# Mutations in a minibinder against a PX domain-containing protein

The target is a PX domain-containing protein from Actinopteri.

Target sequence: MPMPRQLRDESDFDQLPHNIPISATIADIEEKKGFIDYFLFVIEVRTKGGGKYLIYRRYRDYFNLHQMLESRYSPEDPERPGPNTCTMPSLPGKIFLGNKREIAESRIPELNTYMKRLLGLPTWLLLDEALQMFFYQTEQDRQHQPRALRRLRPPHPKSVSTPPTLHTY

Starting binder: EIYTAEEMKIIAKGEIEGEKVLKQEGLSGAEKAIAFINSISPEDMDIILNNPKLLKLFIEFIKKLLSQ

Predicted complex (target, then binder):
Amino acid sequence: MPMPRQLRDESDFDQLPHNIPISATIADIEEKKGFIDYFLFVIEVRTKGGGKYLIYRRYRDYFNLHQMLESRYSPEDPERPGPNTCTMPSLPGKIFLGNKREIAESRIPELNTYMKRLLGLPTWLLLDEALQMFFYQTEQDRQHQPRALRRLRPPHPKSVSTPPTLHTY
Amino acid sequence: EIYTAEEMKIIAKGEIEGEKVLKQEGLSGAEKAIAFINSISPEDMDIILNNPKLLKLFIEFIKKLLSQ
């Protein structure tokens, strides 16, 4: 039943899919070279079913997510909210382009708080496509090797499982 | 540096096209720079040339490509 404002009686967390993110925490930052050098936040996501995976996001990804959620869900009149509205958590700060580690590190606590508040929003919002695109692991995320882990992994293509048919010496 | 939403759209295109040319194998730095410049629409180029902050970003990347 499409009742996005069913906060009072249909918070059906137990019925959500097991892959729904329930927590996300920045575990590290990595410098990325490109058109503009920047920092990626290495985010550990935990799911309802107990799964755990990494995603890689920059500050601009948070800003774009926030702008999209505000556009979709913020009530036009906070005193008279319509259906399908919800006040979004604040994302303080402005887009900063640059590779200063100190600035990226200073953002970690506020981004952790922001993610905690997002994943605590009403259940119907947890299925929002923009949230899914941000918090679900993408193919690019799966192909990314954390800098600290590159020395511990074999140099061949690797899925999350060991290929049972490969013999390497 | 602080950028407007309009400026960020152009920067995002530069990041997308920049990644494409950085991945190109067999191209010299000059060939990558030309390909990158050619990826910029005339409309975006006009905006970049009239915005010193954007122009600086694009020039610095072109210099990076040419130094390869």

All structures and effects on binding described here are computed predictions, not measurements.

## Y3F and A12S

The first candidate combines Y3F, in the binder's opening loop, with A12S in helix 1, and the modelled interaction gets stronger. Phe3 rests against target Leu97 as the tyrosine did, while Ser12, like the alanine, only grazes target Arg60. Binder Met8 loses its packing against that arginine. These contacts do not explain the gain, and neither mutation can be credited alone. Both pass into the incumbent, the best design so far.

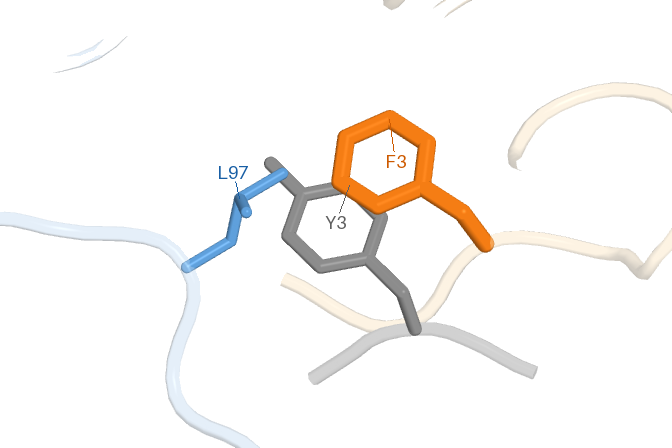
Y3F beside target Leu97, with the old side chain gray, the new one orange and the target's residues blue. Each close-up shows one of several predicted models, with close polar atoms joined by dashes; only those that persist from model to model count as bonds in the text.

## E15A

E15A, in helix 1, makes the modelled interaction much weaker. Binder Glu15 lies against target Phe35 and forms salt bridges with target Arg58 and Arg60. Alanine cannot pair with either arginine, which may be why no reliable binding arrangement emerges.

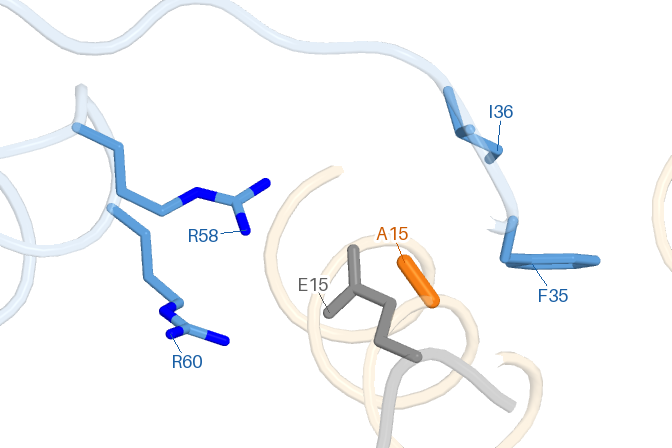
E15A with target Phe35, Ile36, Arg58 and Arg60.

## E15D

With E15D, the modelled interaction again weakens sharply, and the binder's placement is uncertain. Aspartate keeps the charge but is one methylene shorter, so in this incumbent it may fall short of the target's arginines.

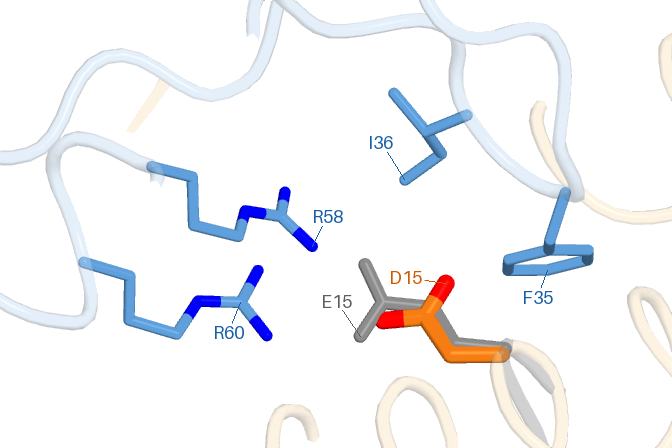
E15D overlaid on the earlier pose, with target Phe35, Ile36, Arg58 and Arg60.

## L22P

L22P, further along helix 1, gives a far weaker modelled interaction. Binder Leu22 sits against target Gly34, whereas the proline candidate has no dependable placement. Proline lacks a backbone amide hydrogen and could distort the helix as well as remove that contact.

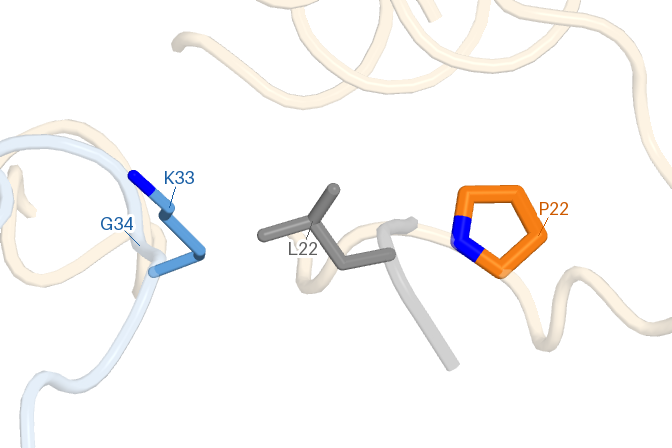
L22P superposed on the earlier pose near target Lys33 and Gly34.

## L57R

The modelled interaction becomes much weaker with L57R in helix 4. Binder Leu57 makes a hydrophobic contact with target Ile36. A charged group probably suits that nonpolar surface poorly, although the new complex is too uncertain to show this.

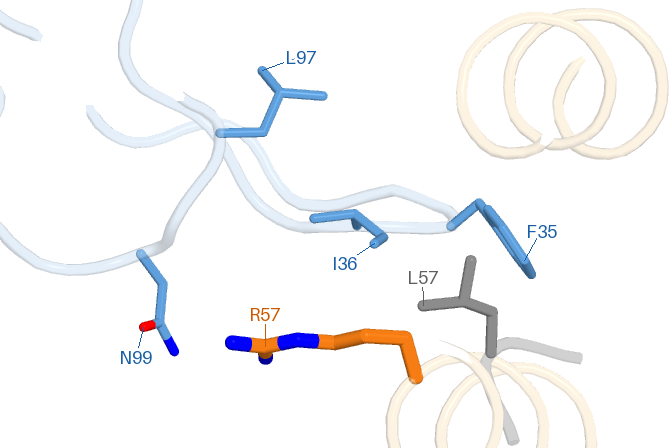
L57R with target Phe35, Ile36, Leu97 and Asn99.

## I11L and E15Q

Pairing I11L with E15Q in helix 1 greatly weakens the modelled interaction and leaves the docking unresolved. Binder Ile11 only brushes target Phe35, Ile36 and Leu97, while Glu15 bridges the target's arginines. Losing the charge to glutamine is a plausible cause, but its effect is not isolated.

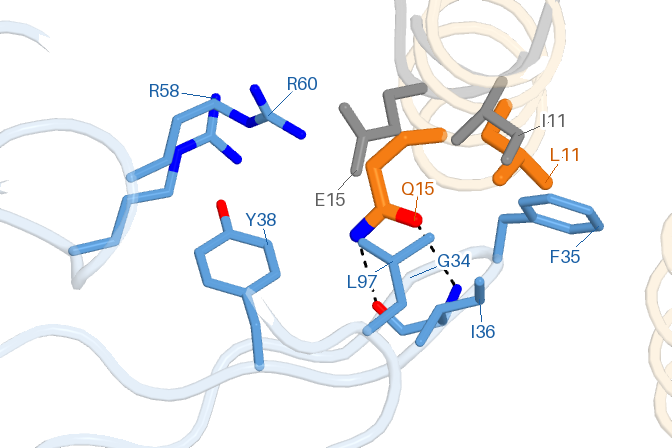
I11L and E15Q among target residues including Phe35, Arg58, Arg60 and Leu97.

## F58M

F58M, in helix 4, leaves the modelled interaction far weaker. The ring of binder Phe58 meets target Phe35, and with flexible methionine no convincing complex is predicted. Hydrophobic character alone appears insufficient here.

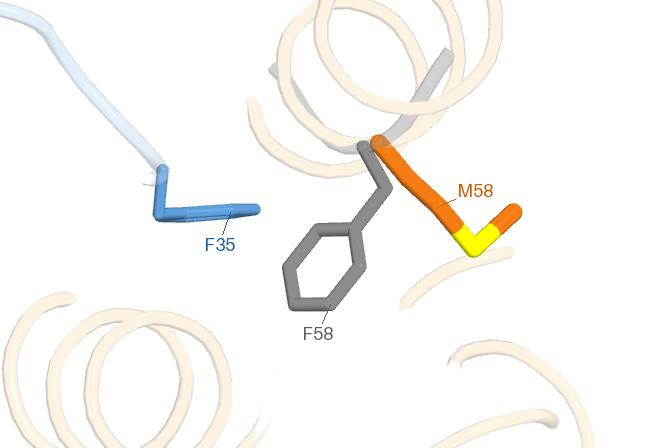
F58M laid onto the earlier pose beside target Phe35.

## F36K

A much weaker modelled interaction follows F36K in helix 2. Binder Phe36 also lies against target Phe35, but the lysine candidate cannot be placed reliably. A charge here may disrupt the hydrophobic surroundings of that ring, or the binder's own core.

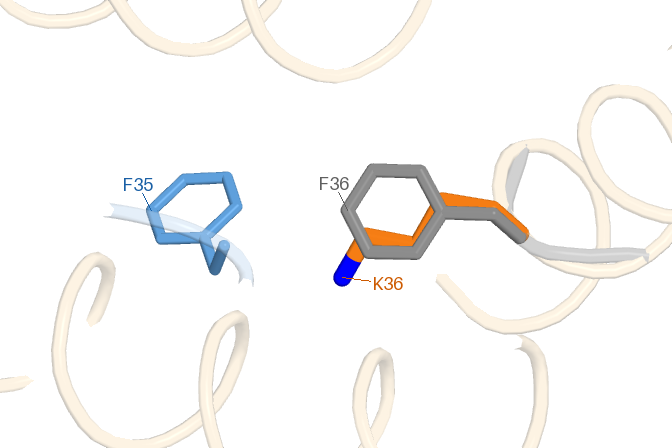
F36K overlaid on the earlier pose next to target Phe35.

## E15Q and F58S

Together, E15Q and F58S weaken the modelled interaction severely, and no clear binding mode remains. Both original residues touch target Phe35. Glutamine also gives up the salt bridges and serine removes most of a bulky side chain, so either could be responsible.

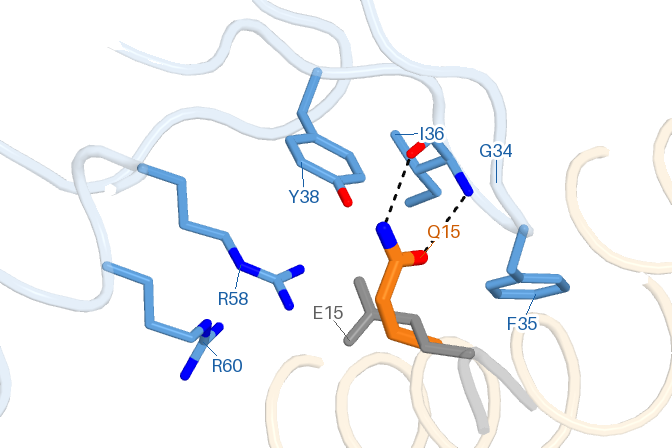
E15Q with target residues including Phe35, Ile36, Arg58 and Arg60.

## E19H

E19H, in helix 1, produces a far weaker modelled interaction, with no trustworthy placement. Binder Glu19 only skims target Lys32 and Gln140, contacts too slight to explain the loss. Its negative charge may complement this basic region from a distance.

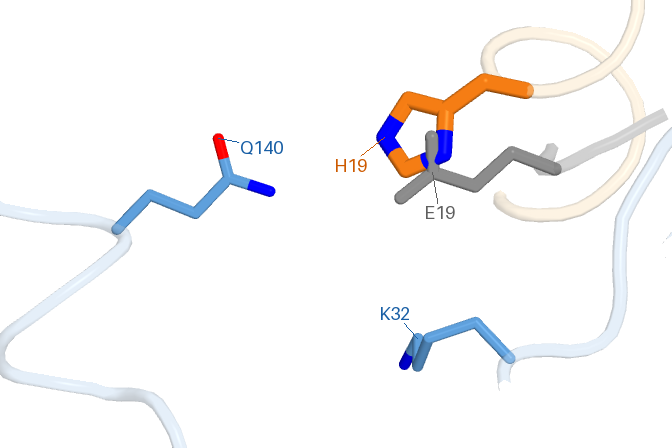
E19H near target Lys32 and Gln140.

## G14L and E15N

The modelled interaction gets weaker when G14L and E15N are combined in helix 1, and the arrangement is uncertain. Binder Gly14 scarcely reaches target Phe35, and leucine adds bulk there, while neutral asparagine cannot replace the salt bridges of Glu15. This candidate does not separate the two effects.

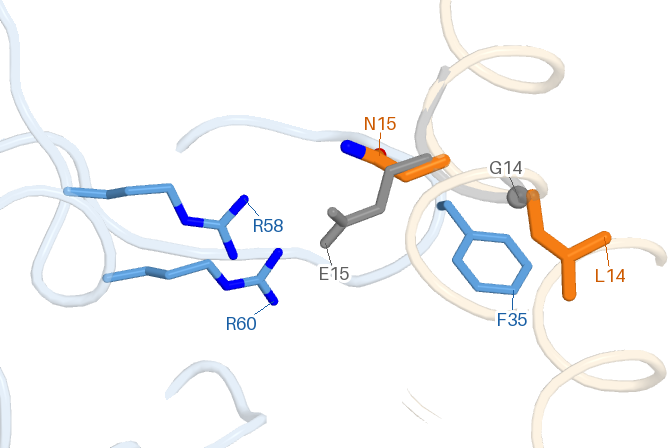
G14L and E15N superposed on the earlier pose with target Phe35, Arg58 and Arg60.

## F61I and K64V

F61I and K64V, both in helix 4, make the modelled interaction much weaker. Binder Phe61 covers target Gly34 and Phe35, while binder Lys64 hydrogen-bonds to the Gly34 backbone and forms a salt bridge with target Asp37. The shorter, branched replacements probably cannot reproduce these contacts, and the prediction settles on no credible complex.

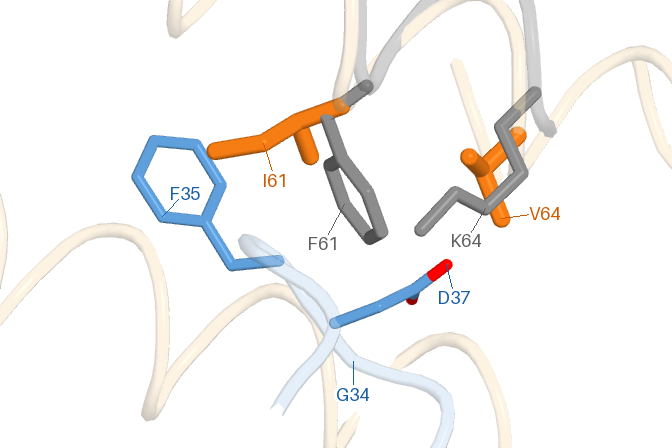
F61I and K64V laid onto the earlier pose with target Gly34, Phe35 and Asp37.

## F58E

F58E leaves the modelled interaction essentially unchanged, and the incumbent stays. Binder Glu58 rests against target Phe35 as phenylalanine does, perhaps through its methylene groups. An aromatic ring therefore seems dispensable here, though the contacts do not explain why glutamate is tolerated and methionine is not.

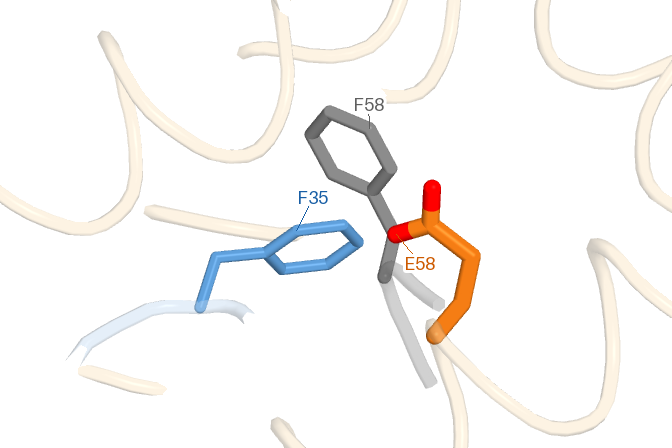
F58E beside target Phe35.

## S12D

With S12D in helix 1, the modelled interaction holds about steady. Binder Asp12 turns a glancing contact with target Arg60 into a salt bridge. That arginine already pairs with binder Glu15, so another acid may add little. Ser12 is retained.

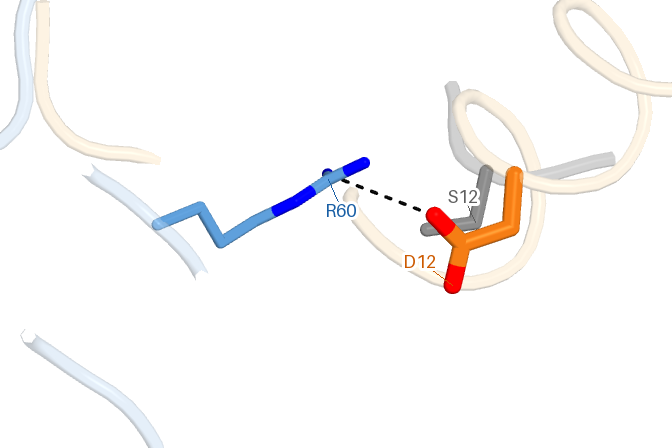
S12D next to target Arg60.

## E19V

E19V weakens the modelled interaction greatly and leaves the binder's position in doubt. The marginal contacts of binder Glu19 with target Lys32 and Gln140 again explain little. Valine and histidine both remove a negative charge, which is consistent with an electrostatic role.

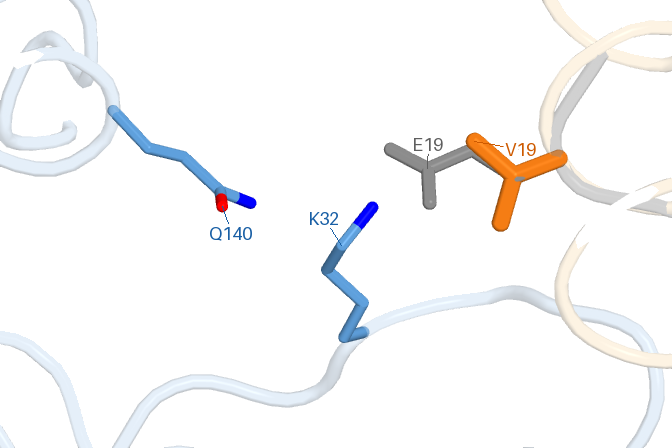
E19V overlaid on the earlier pose near target Lys32 and Gln140.

## M8Y

M8Y, in helix 1, makes the modelled interaction much stronger and joins the incumbent. Where binder Met8 only grazes target Arg60, Tyr8 nestles against target Tyr59, Arg60, Phe63, Ile95 and Leu97. Its broad ring plausibly fills a space between the target's helix and loop.

The binder also shifts. Its Ile2 meets target Phe96, its Ala5 meets target Phe63, and its Phe3 forms a main-chain hydrogen bond with the backbone of target Ile95. In exchange, binder Glu15 and Phe36 lose their packing with target Phe35, as does binder Leu22 with target Gly34.

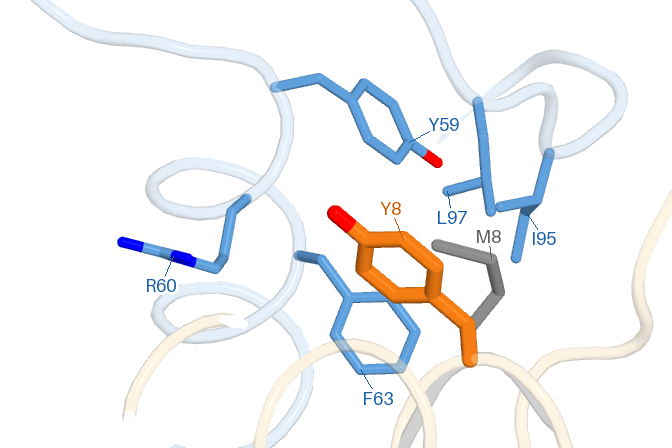
M8Y with target Tyr59, Arg60, Phe63, Ile95 and Leu97, the old binder laid onto the new pose.

## E15D in the presence of Tyr8

Applied to the new incumbent, E15D strengthens the modelled interaction and is kept. Binder Asp15 preserves the salt bridges with target Arg58 and Arg60 and the contact with target Ile36, adding a hydrogen bond to the Ile36 backbone and packing against Arg60. Elsewhere, binder Ser12 hydrogen-bonds to target Asn64, binder Leu22 meets target Phe35, and binder Glu19 loses a salt bridge with target Arg58.

The reversal from the earlier E15D candidate depends on M8Y, the only other difference. Presumably the shifted binder leaves a gap better suited to the shorter acid.

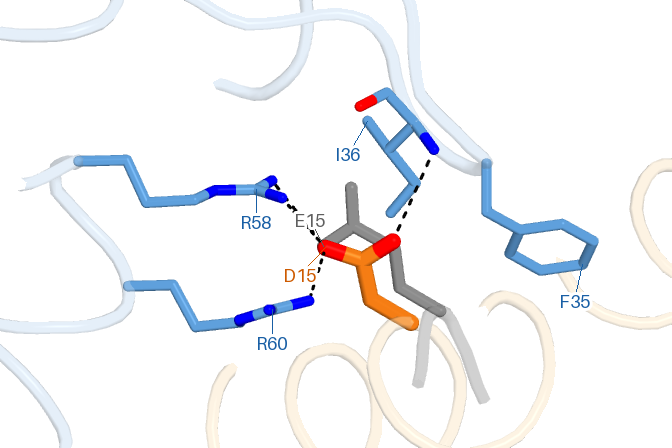
E15D with target Phe35, Ile36, Arg58 and Arg60.

## G14L

On its own, G14L yields a stronger modelled interaction and is carried forward. Binder Leu14, like the glycine, hardly touches target Phe35, so direct contact does not explain the gain. Leucine favors helices more than glycine does and may steady helix 1.

Binder Phe36 regains its contact with target Phe35, and binder Glu19 hydrogen-bonds to that residue's backbone while losing a salt bridge with target Arg60. The hydrogen bonds from binder Ser12 to target Asn64 and from binder Lys64 to target Gly34 disappear.

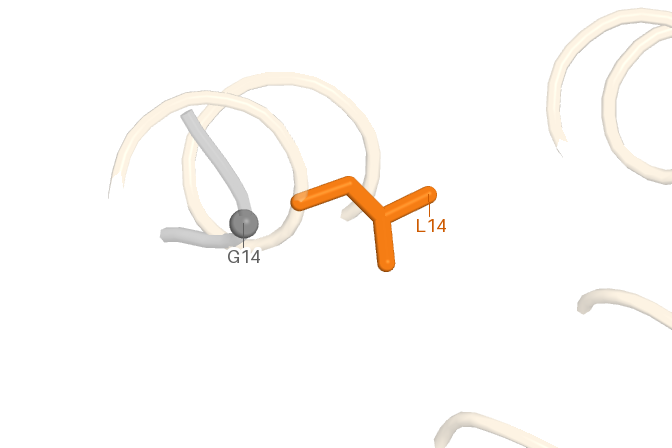
G14L, with no target residue near enough to be drawn.

## The design with Y3F, M8Y, A12S, G14L and E15D

The best design carries these five mutations. Its modelled interaction is far stronger than that of the starting binder, and its interface is predicted with confidence.

Final binder: EIFTAEEYKIISKLDIEGEKVLKQEGLSGAEKAIAFINSISPEDMDIILNNPKLLKLFIEFIKKLLSQ

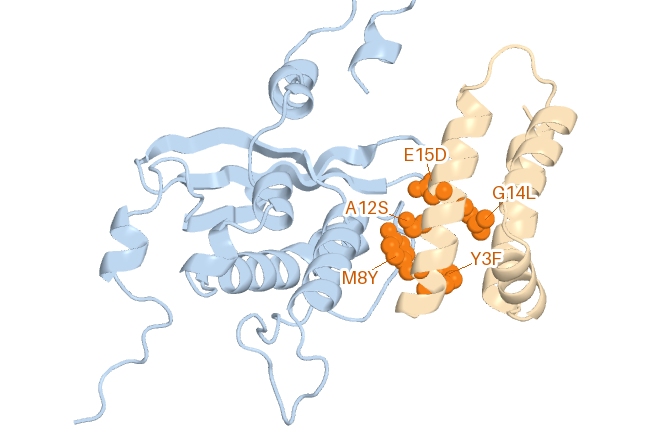
The final complex, with the target pale blue, the binder pale orange and side chains that differ from the start as orange spheres.

The predictions favor a large aromatic side chain at binder position 8, where tyrosine spans target Tyr59, Arg60, Phe63, Ile95 and Leu97. Nonpolar binder residues Ile2, Phe3, Ile11 and Leu57 line the target loop from Lys94 to Leu97. Position 15 needs an acid facing target Arg58 and Arg60, preferably glutamate with Met8 and aspartate with Tyr8. Target Phe35 is surrounded by binder Leu22, Phe36, Phe61, Lys64 and Leu65, with Glu19 bonding to its backbone and Leu14 apparently helping indirectly.

The predictions disfavor neutralizing binder position 15 or 19, placing a positive charge at 36 or 57, introducing proline at 22 or methionine at 58, and shortening Phe61 and Lys64 together. All of these penalties come from designs with Met8, and E15D shows that a preference can reverse once the binder shifts.